Minibinder design against a Ferrithrix thermotolerans protein-tyrosine-phosphatase

An arginine stands on one helix of the target site, beside a patch of leucine, alanine and proline bordered by acidic side chains. The target is a protein-tyrosine-phosphatase from Ferrithrix thermotolerans, possibly one domain of it, and the binder has 63 residues. All structures and binding changes here are computed predictions, not observations.

Target sequence: MKKVADLKIAVVCAGNICRSPMAEAILKDEINKRGLTWEVASRGTGSWHQGDGADPRAIETLKRHRLDASYHRAQRFSDDDFSVFDWILVMDKENLEALRSRAKNPDMVSKIHLYLELAGSKGPLREVPDPYFGGTDNFEAVFQLLRRYTPDLIDRILAQE

Starting binder: SAEEFIRAVEYIINNYKLTPEDFELLMKAASDQVTKYILQGDEENAAKHLRLYKKIKAKYKSQ

Here is the predicted structure of the unmutated complex.
Amino acid sequence: MKKVADLKIAVVCAGNICRSPMAEAILKDEINKRGLTWEVASRGTGSWHQGDGADPRAIETLKRHRLDASYHRAQRFSDDDFSVFDWILVMDKENLEALRSRAKNPDMVSKIHLYLELAGSKGPLREVPDPYFGGTDNFEAVFQLLRRYTPDLIDRILAQE
Amino acid sequence: SAEEFIRAVEYIINNYKLTPEDFELLMKAASDQVTKYILQGDEENAAKHLRLYKKIKAKYKSQ
């Protein structure tokens, strides 16, 4: 039987080079600070960046905040990933629809959550914007948004486990 | 003001035939506003501009 100490979490965006590698790094850091041993990976809804490293702007943004994603290699979310991960956290509603359309049963659907909504956002901002077409400030904004909500995200997962 | 920017962009996409370059410029402008408001901690205006971004993108896809 799996205990809350052994959770596996996927964070998912479209290409798995910008938002989800940053969310993975931020989530890993907070997990470590709390003394938790959860596993975190990230995935893309599409495969067009398969095998690529994280976007250099995402890596640079994380480095400014003393975090690392240089290990990252982009990987499409597979159908087997529904069985591997306990929690599947998506960045936006397009990601949500993409994974829900592939989920084969209610148990798989129940694992899929919008990152900001699970974290308890009750305001109007429920999605993490895609920084891909912007500049350095767009990546910093995504970082700050994710960092703001990640502690609450973990608290809410713990409360449900 | 945030409302003036949104109204101007909505007017443009609803009243003019735009090139792909025009749509990309408007999407970038809306995205930069989302970023500005996130960095200011103004989630209400960030969300309004994210909604604007999505409207521009949907209009672009329909043409």

Below, residues numbered above 63 are the target's and all others are the binder's. The starting design lays its second and third helices across the target's P124, L125, P129, A141 and L145, with salt bridges to R148, E127 and E94. Each variant is made from the best design so far and compared with it.

The first variant combines V34L and I38L in helix 2, where V34 rests on P129 and I38 lies against L125, P129, A141 and L145. It is predicted to keep about the same affinity. L34 still meets P129, while L38 retains only A141 and L145. Both positions seem to tolerate a modest change of aliphatic shape, but the starting design stays.

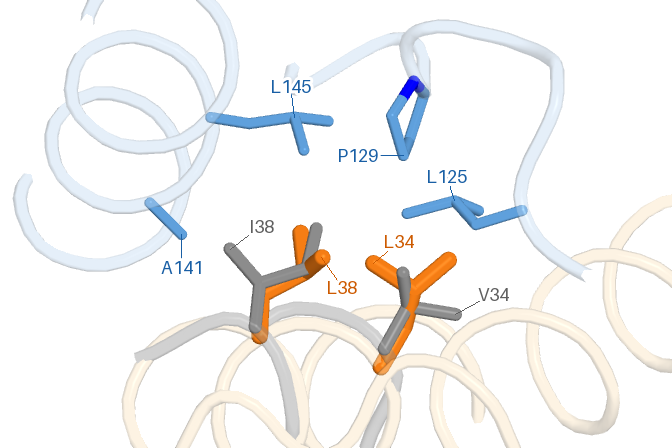
I38L and V34L near target L125, P129, A141 and L145, with old side chains gray, new ones orange and target residues blue. The close-ups each come from a single predicted structure, whose polar contacts are dashed; only those that persist from model to model count as bonds in the text.

S31Y replaces a serine hydrogen-bonded to N138, and E44A shortens a helix 3 glutamate resting on P124. Relative to the starting design, the pair greatly weakens the predicted association. Y31 lies against P129, D130 and N138 and bonds to the D130 backbone, while A44 hardly reaches P124. The added contacts may not repay the lost N138 bond and thinner cover on P124. Neither swap is kept.

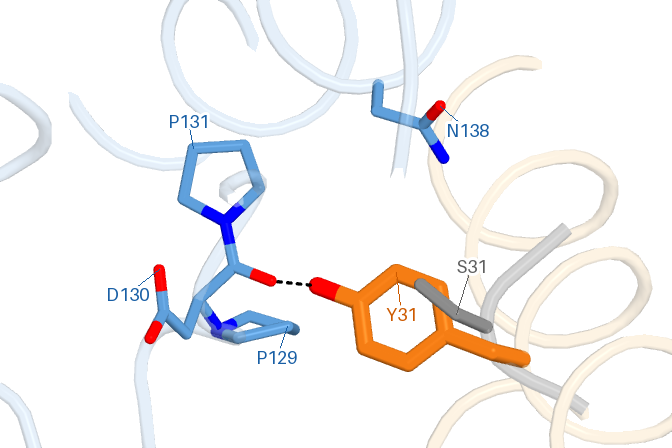
S31Y with target P129, D130, P131 and N138.

A47I and Y53I both fall in helix 3, where A47 sits on P124 and L125 and Y53 grazes F133. Judged against the starting design, they confer poorer predicted binding and are dropped. I47 keeps the same partners, I53 has no steady contact, and E43 loses its salt bridge to R148. A branched side chain at 47 may shift the helix enough to break that pair, though Y53I could also contribute.

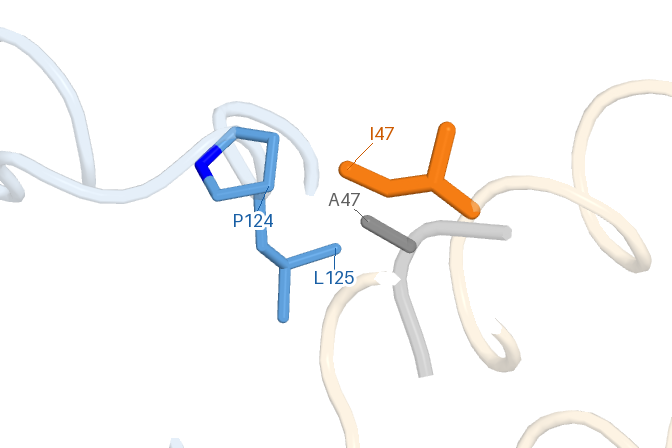
A47I with target P124 and L125.

Next come L39Y, at a helix 2 leucine touching E140 and A141, and A47L, at the alanine over P124 and L125. Predicted affinity after these swaps is essentially unchanged. Y39 rests on A141 and bonds to its backbone, L47 touches only P124, and T35 loses its packing on D137 and N138. Gains and losses may cancel, and the starting design remains.

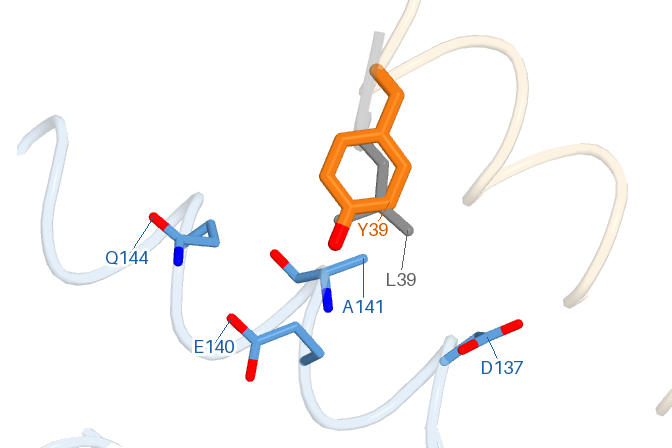
L39Y with target D137, E140, A141 and Q144.

L39T shortens that same leucine over E140 and A141, while K61R changes a lysine late in helix 3 that only brushes E94. The computed effect on binding is favorable. T39 makes no steady contact, but R61 forms a salt bridge with E94. That charge pair is a plausible source of the gain, although the swaps are not separated. Both carry forward into the new best design so far.

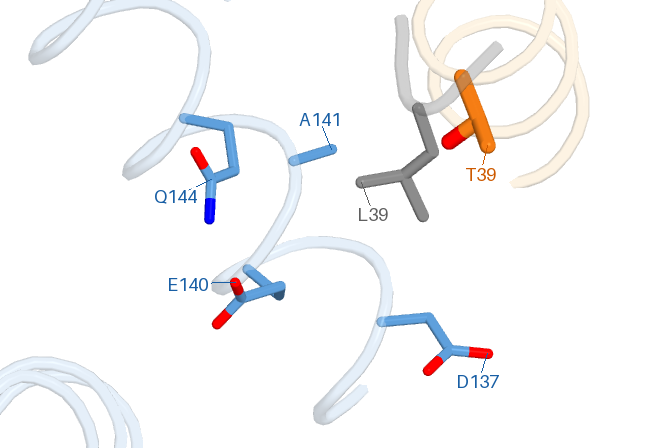
L39T with target D137, E140, A141 and Q144.

In helix 2, K28Y replaces a lysine lying on F133, and V34S replaces the valine on P129. This variant loses a great deal of predicted affinity and is set aside. Y28 covers F133 and G134, but S34 scarcely reaches P129. Since leucine was tolerated at 34, the loss of a nonpolar partner for the proline ring is a reasonable suspect.

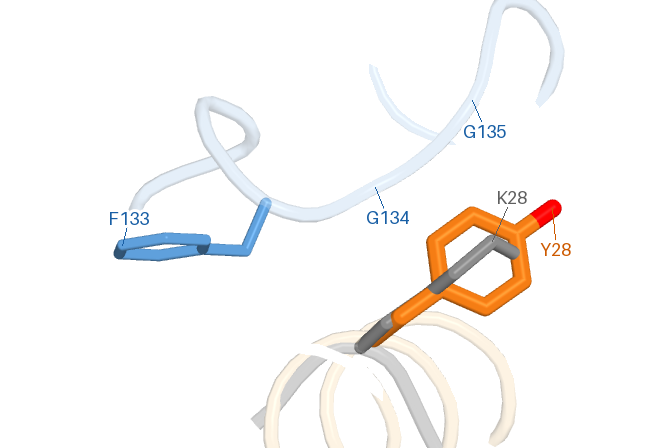
K28Y with target F133, G134 and G135.

I38F and T39F place adjacent rings in helix 2, where I38 now touches L125 and P129 and T39 has no steady partner. Relative to the best design so far, they strengthen the modelled association. F38 lies against A141, Q144, L145 and R148, and F39 covers E140 and A141. The small A141 probably leaves room for broad rings to settle onto the target helix and the nonpolar stems of its longer side chains. Both swaps are kept.

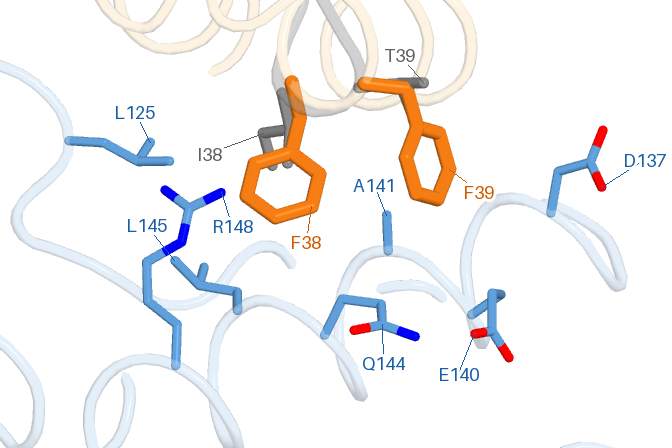
I38F and T39F with target L125, D137, E140, A141, Q144, L145 and R148.

Earlier in helix 2, M27F changes a methionine on F133, and S31D changes the serine, which now has a backbone hydrogen bond with N138. Judged against the best design so far, they confer improved binding in the model. F27 stays on F133, and D31 keeps the backbone bond while also packing on N138. Ring-to-ring packing and a closer polar fit could each help. Both join the best design so far.

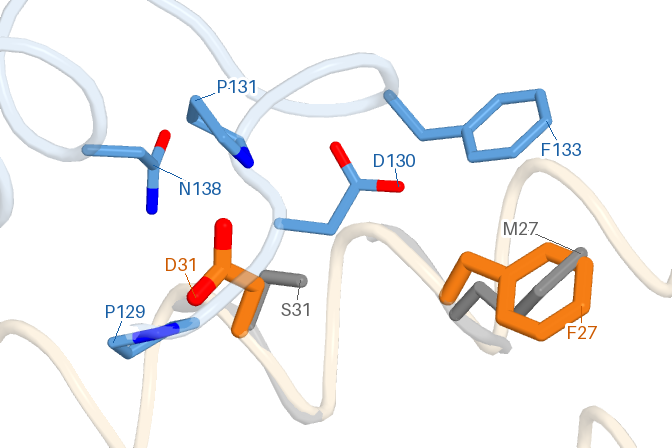
S31D and M27F with target P129, D130, P131, F133 and N138.

E43L and E44K remove neighboring acids from helix 3. E43 lies on P124 and L125 and pairs with R148, while E44 skims P124. Predicted affinity after the swaps is sharply reduced, and the model cannot place the binder reliably. Leucine cannot pair with R148, and the added lysine may make matters worse near that positive charge. The variant is discarded.

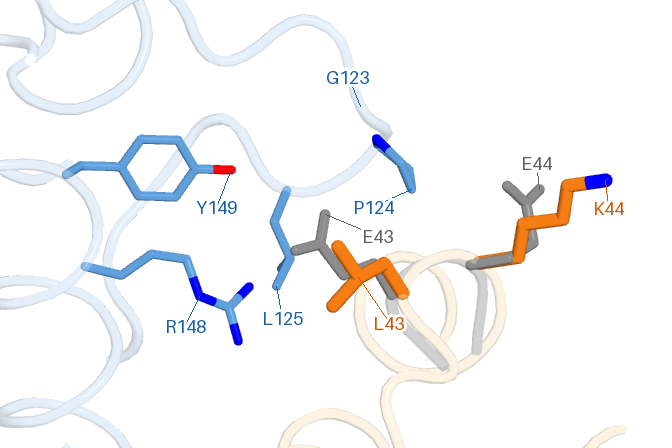
E43L and E44K, laid onto the earlier design's pose, with target G123, P124, L125, R148 and Y149.

E3D alters a helix 1 residue with no steady target contact, and R61K returns lysine to the position paired with E94. The computed effect on binding is negligible. D3 still has no partner, and K61 also bridges to E94. Either positive side chain seems adequate here, which cautions against crediting arginine alone for the earlier gain. The design retains E3 and R61.

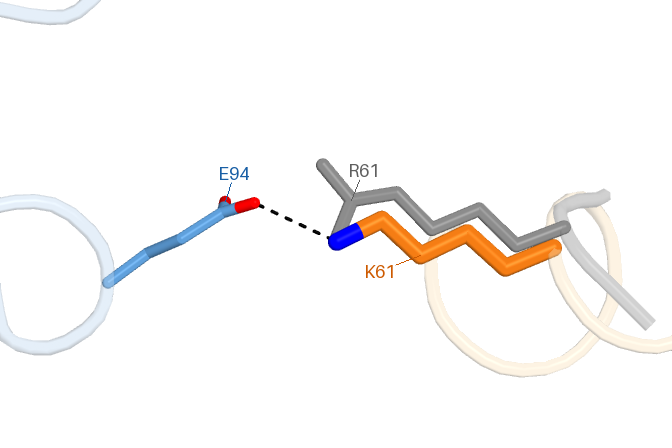
R61K with target E94.

A47L returns, at an alanine now touching only P124, together with K54H at the helix 3 lysine paired with E127. The variant is predicted to lose much of its affinity and is not kept. L47 reaches P124 and L125, but H54 barely meets E127. Histidine is shorter and mostly uncharged, so the broken salt bridge is the likelier cause, especially as A47L was tolerated in an earlier background.

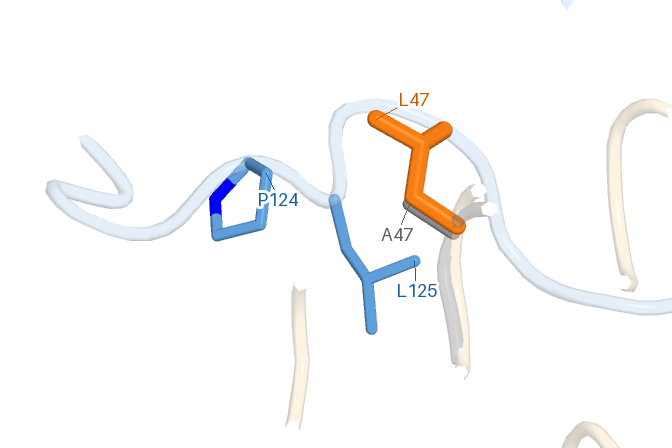
A47L with target P124 and L125.

D31N neutralizes the aspartate against N138, and F38H replaces the ring on A141, Q144, L145 and R148. Relative to the best design so far, they severely weaken the predicted association, leaving no trustworthy pose. A smaller, polar ring probably suits the surface around L145 poorly, though D31N may share the blame. Both are dropped.

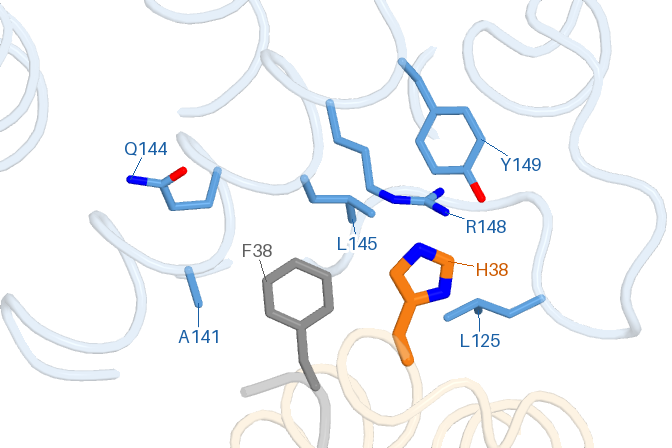
F38H with target L125, A141, Q144, L145, R148 and Y149.

F38I restores isoleucine at that contact with the target helix, and Y53G strips a tyrosine that lightly touches D130 and F133. Judged against the best design so far, they confer greatly diminished predicted binding. I38 reaches P129, A141 and L145 but not Q144 or R148, G53 has no steady contact, and E24 and F27 come away from F133. Reduced packing may combine with glycine's tendency to loosen a helix. Neither swap stays.

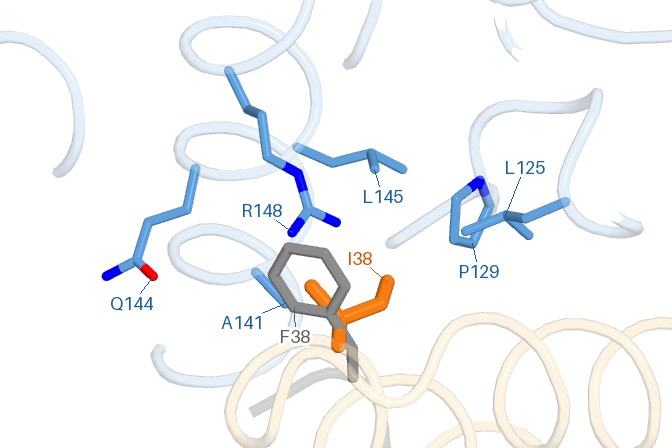
F38I with target L125, P129, A141, Q144, L145 and R148.

D32K reverses the charge of a helix 2 residue hydrogen-bonded to N138, and E43D shortens the glutamate spanning P124, L125 and R148. Predicted affinity after these swaps is much lower, with no dependable pose, and they are discarded. Aspartate may be too short to cover the loop and reach R148, but losing D32 could also account for the result.

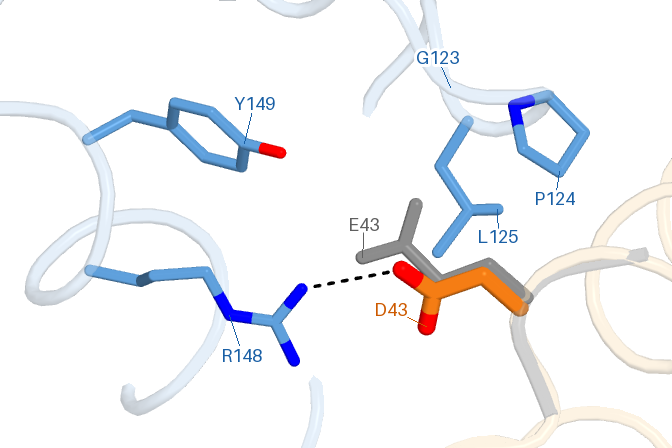
E43D with target G123, P124, L125, R148 and Y149.

F38I and F39L together return the starting residues to the positions whose rings cover the target helix between E140 and R148. The computed effect is strongly unfavorable, so the rings stay. L39 keeps E140 and A141, but I38 again misses Q144 and R148, and E24 and F27 again leave F133. The repetition suggests that F38 helps seat all of helix 2, although F38I is never tested alone.

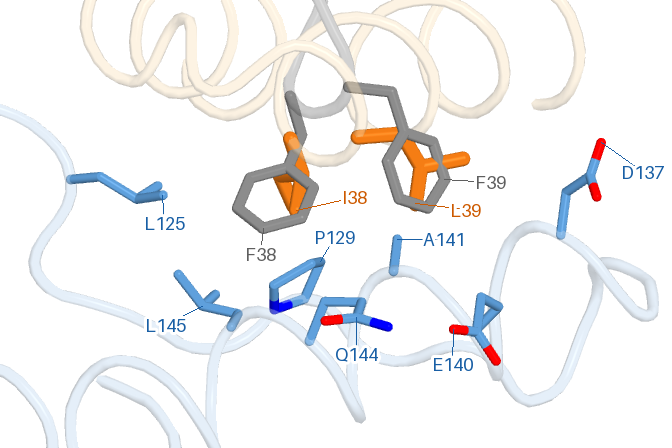
F38I and F39L with target L125, P129, D137, E140, A141, Q144 and L145.

F39L, at the ring over E140 and A141, is next paired with L50K, at a helix 3 leucine lying on E127 and P129. This variant suffers a large predicted loss of affinity, and its placement is uncertain. Despite the nearby E127, lysine may bury a charge where P129 needs a nonpolar partner, and the smaller residue at 39 may add to the cost. Neither is adopted.

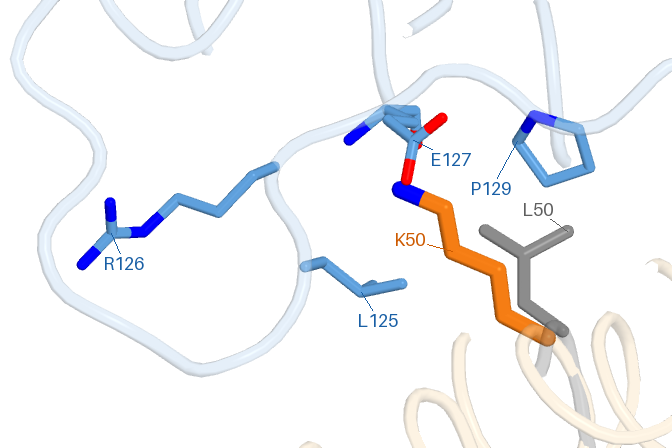
L50K, laid onto the earlier design's pose, with target L125, R126, E127 and P129.

A46I enlarges a helix 3 alanine resting on L125, and L50E puts an acid in place of the leucine on E127 and P129. Relative to the best design so far, they greatly weaken the modelled association and are dropped. The binder takes a different pose, with both new residues on P124 and E50 bridging to R126. Crowding at L125 or repulsion from E127 could explain the move.

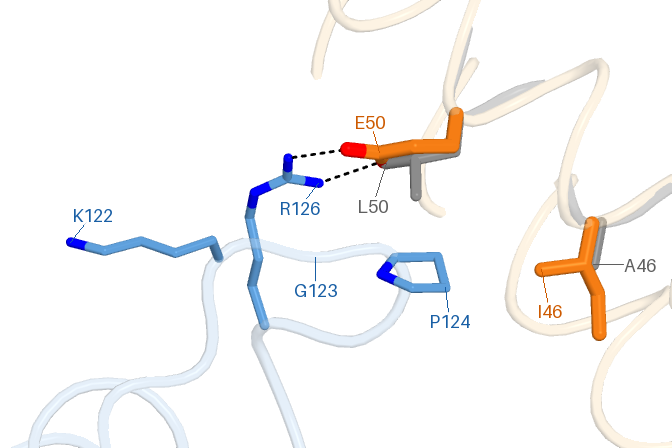
L50E and A46I, with the old binder laid onto the new pose, near target K122, G123, P124 and R126.

The best design overall comes from the eighth variant and differs from the start by M27F, S31D, I38F, L39F and K61R. It is predicted to bind far better than the starting design, with a confidently modelled interface.

Final binder: SAEEFIRAVEYIINNYKLTPEDFELLFKAADDQVTKYFFQGDEENAAKHLRLYKKIKAKYRSQ

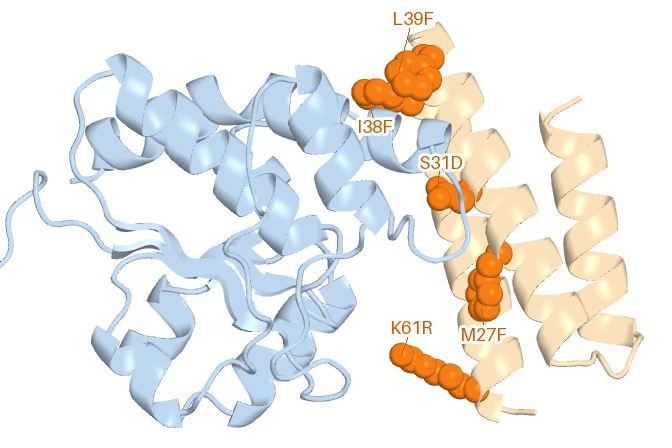
The final complex, with the target pale blue, the binder pale orange and side chains that differ from the start as orange spheres.

The predictions favor a nonpolar center, with phenylalanines at binder positions 38 and 39 against the target helix around A141, and aliphatic residues at 34 and 50 on P129. Alanines at 46 and 47 fit over L125 and P124, and enlarging them brings no predicted gain. Toward one edge, F27 meets F133, while the compact polar D31, D32 and T35 engage N138. The favored charge pairs are a full-length glutamate at 43 for R148, lysine at 54 for E127, and lysine or arginine at 61 for E94, alongside K57, which is never varied.

Because the swaps come in pairs, these preferences remain inferences. The predictions argue against polar or charged residues at 34, 38 and 50, a bulky ring at 31, giving up the phenylalanine at 38, and shortening or neutralizing the side chains at 43 and 54.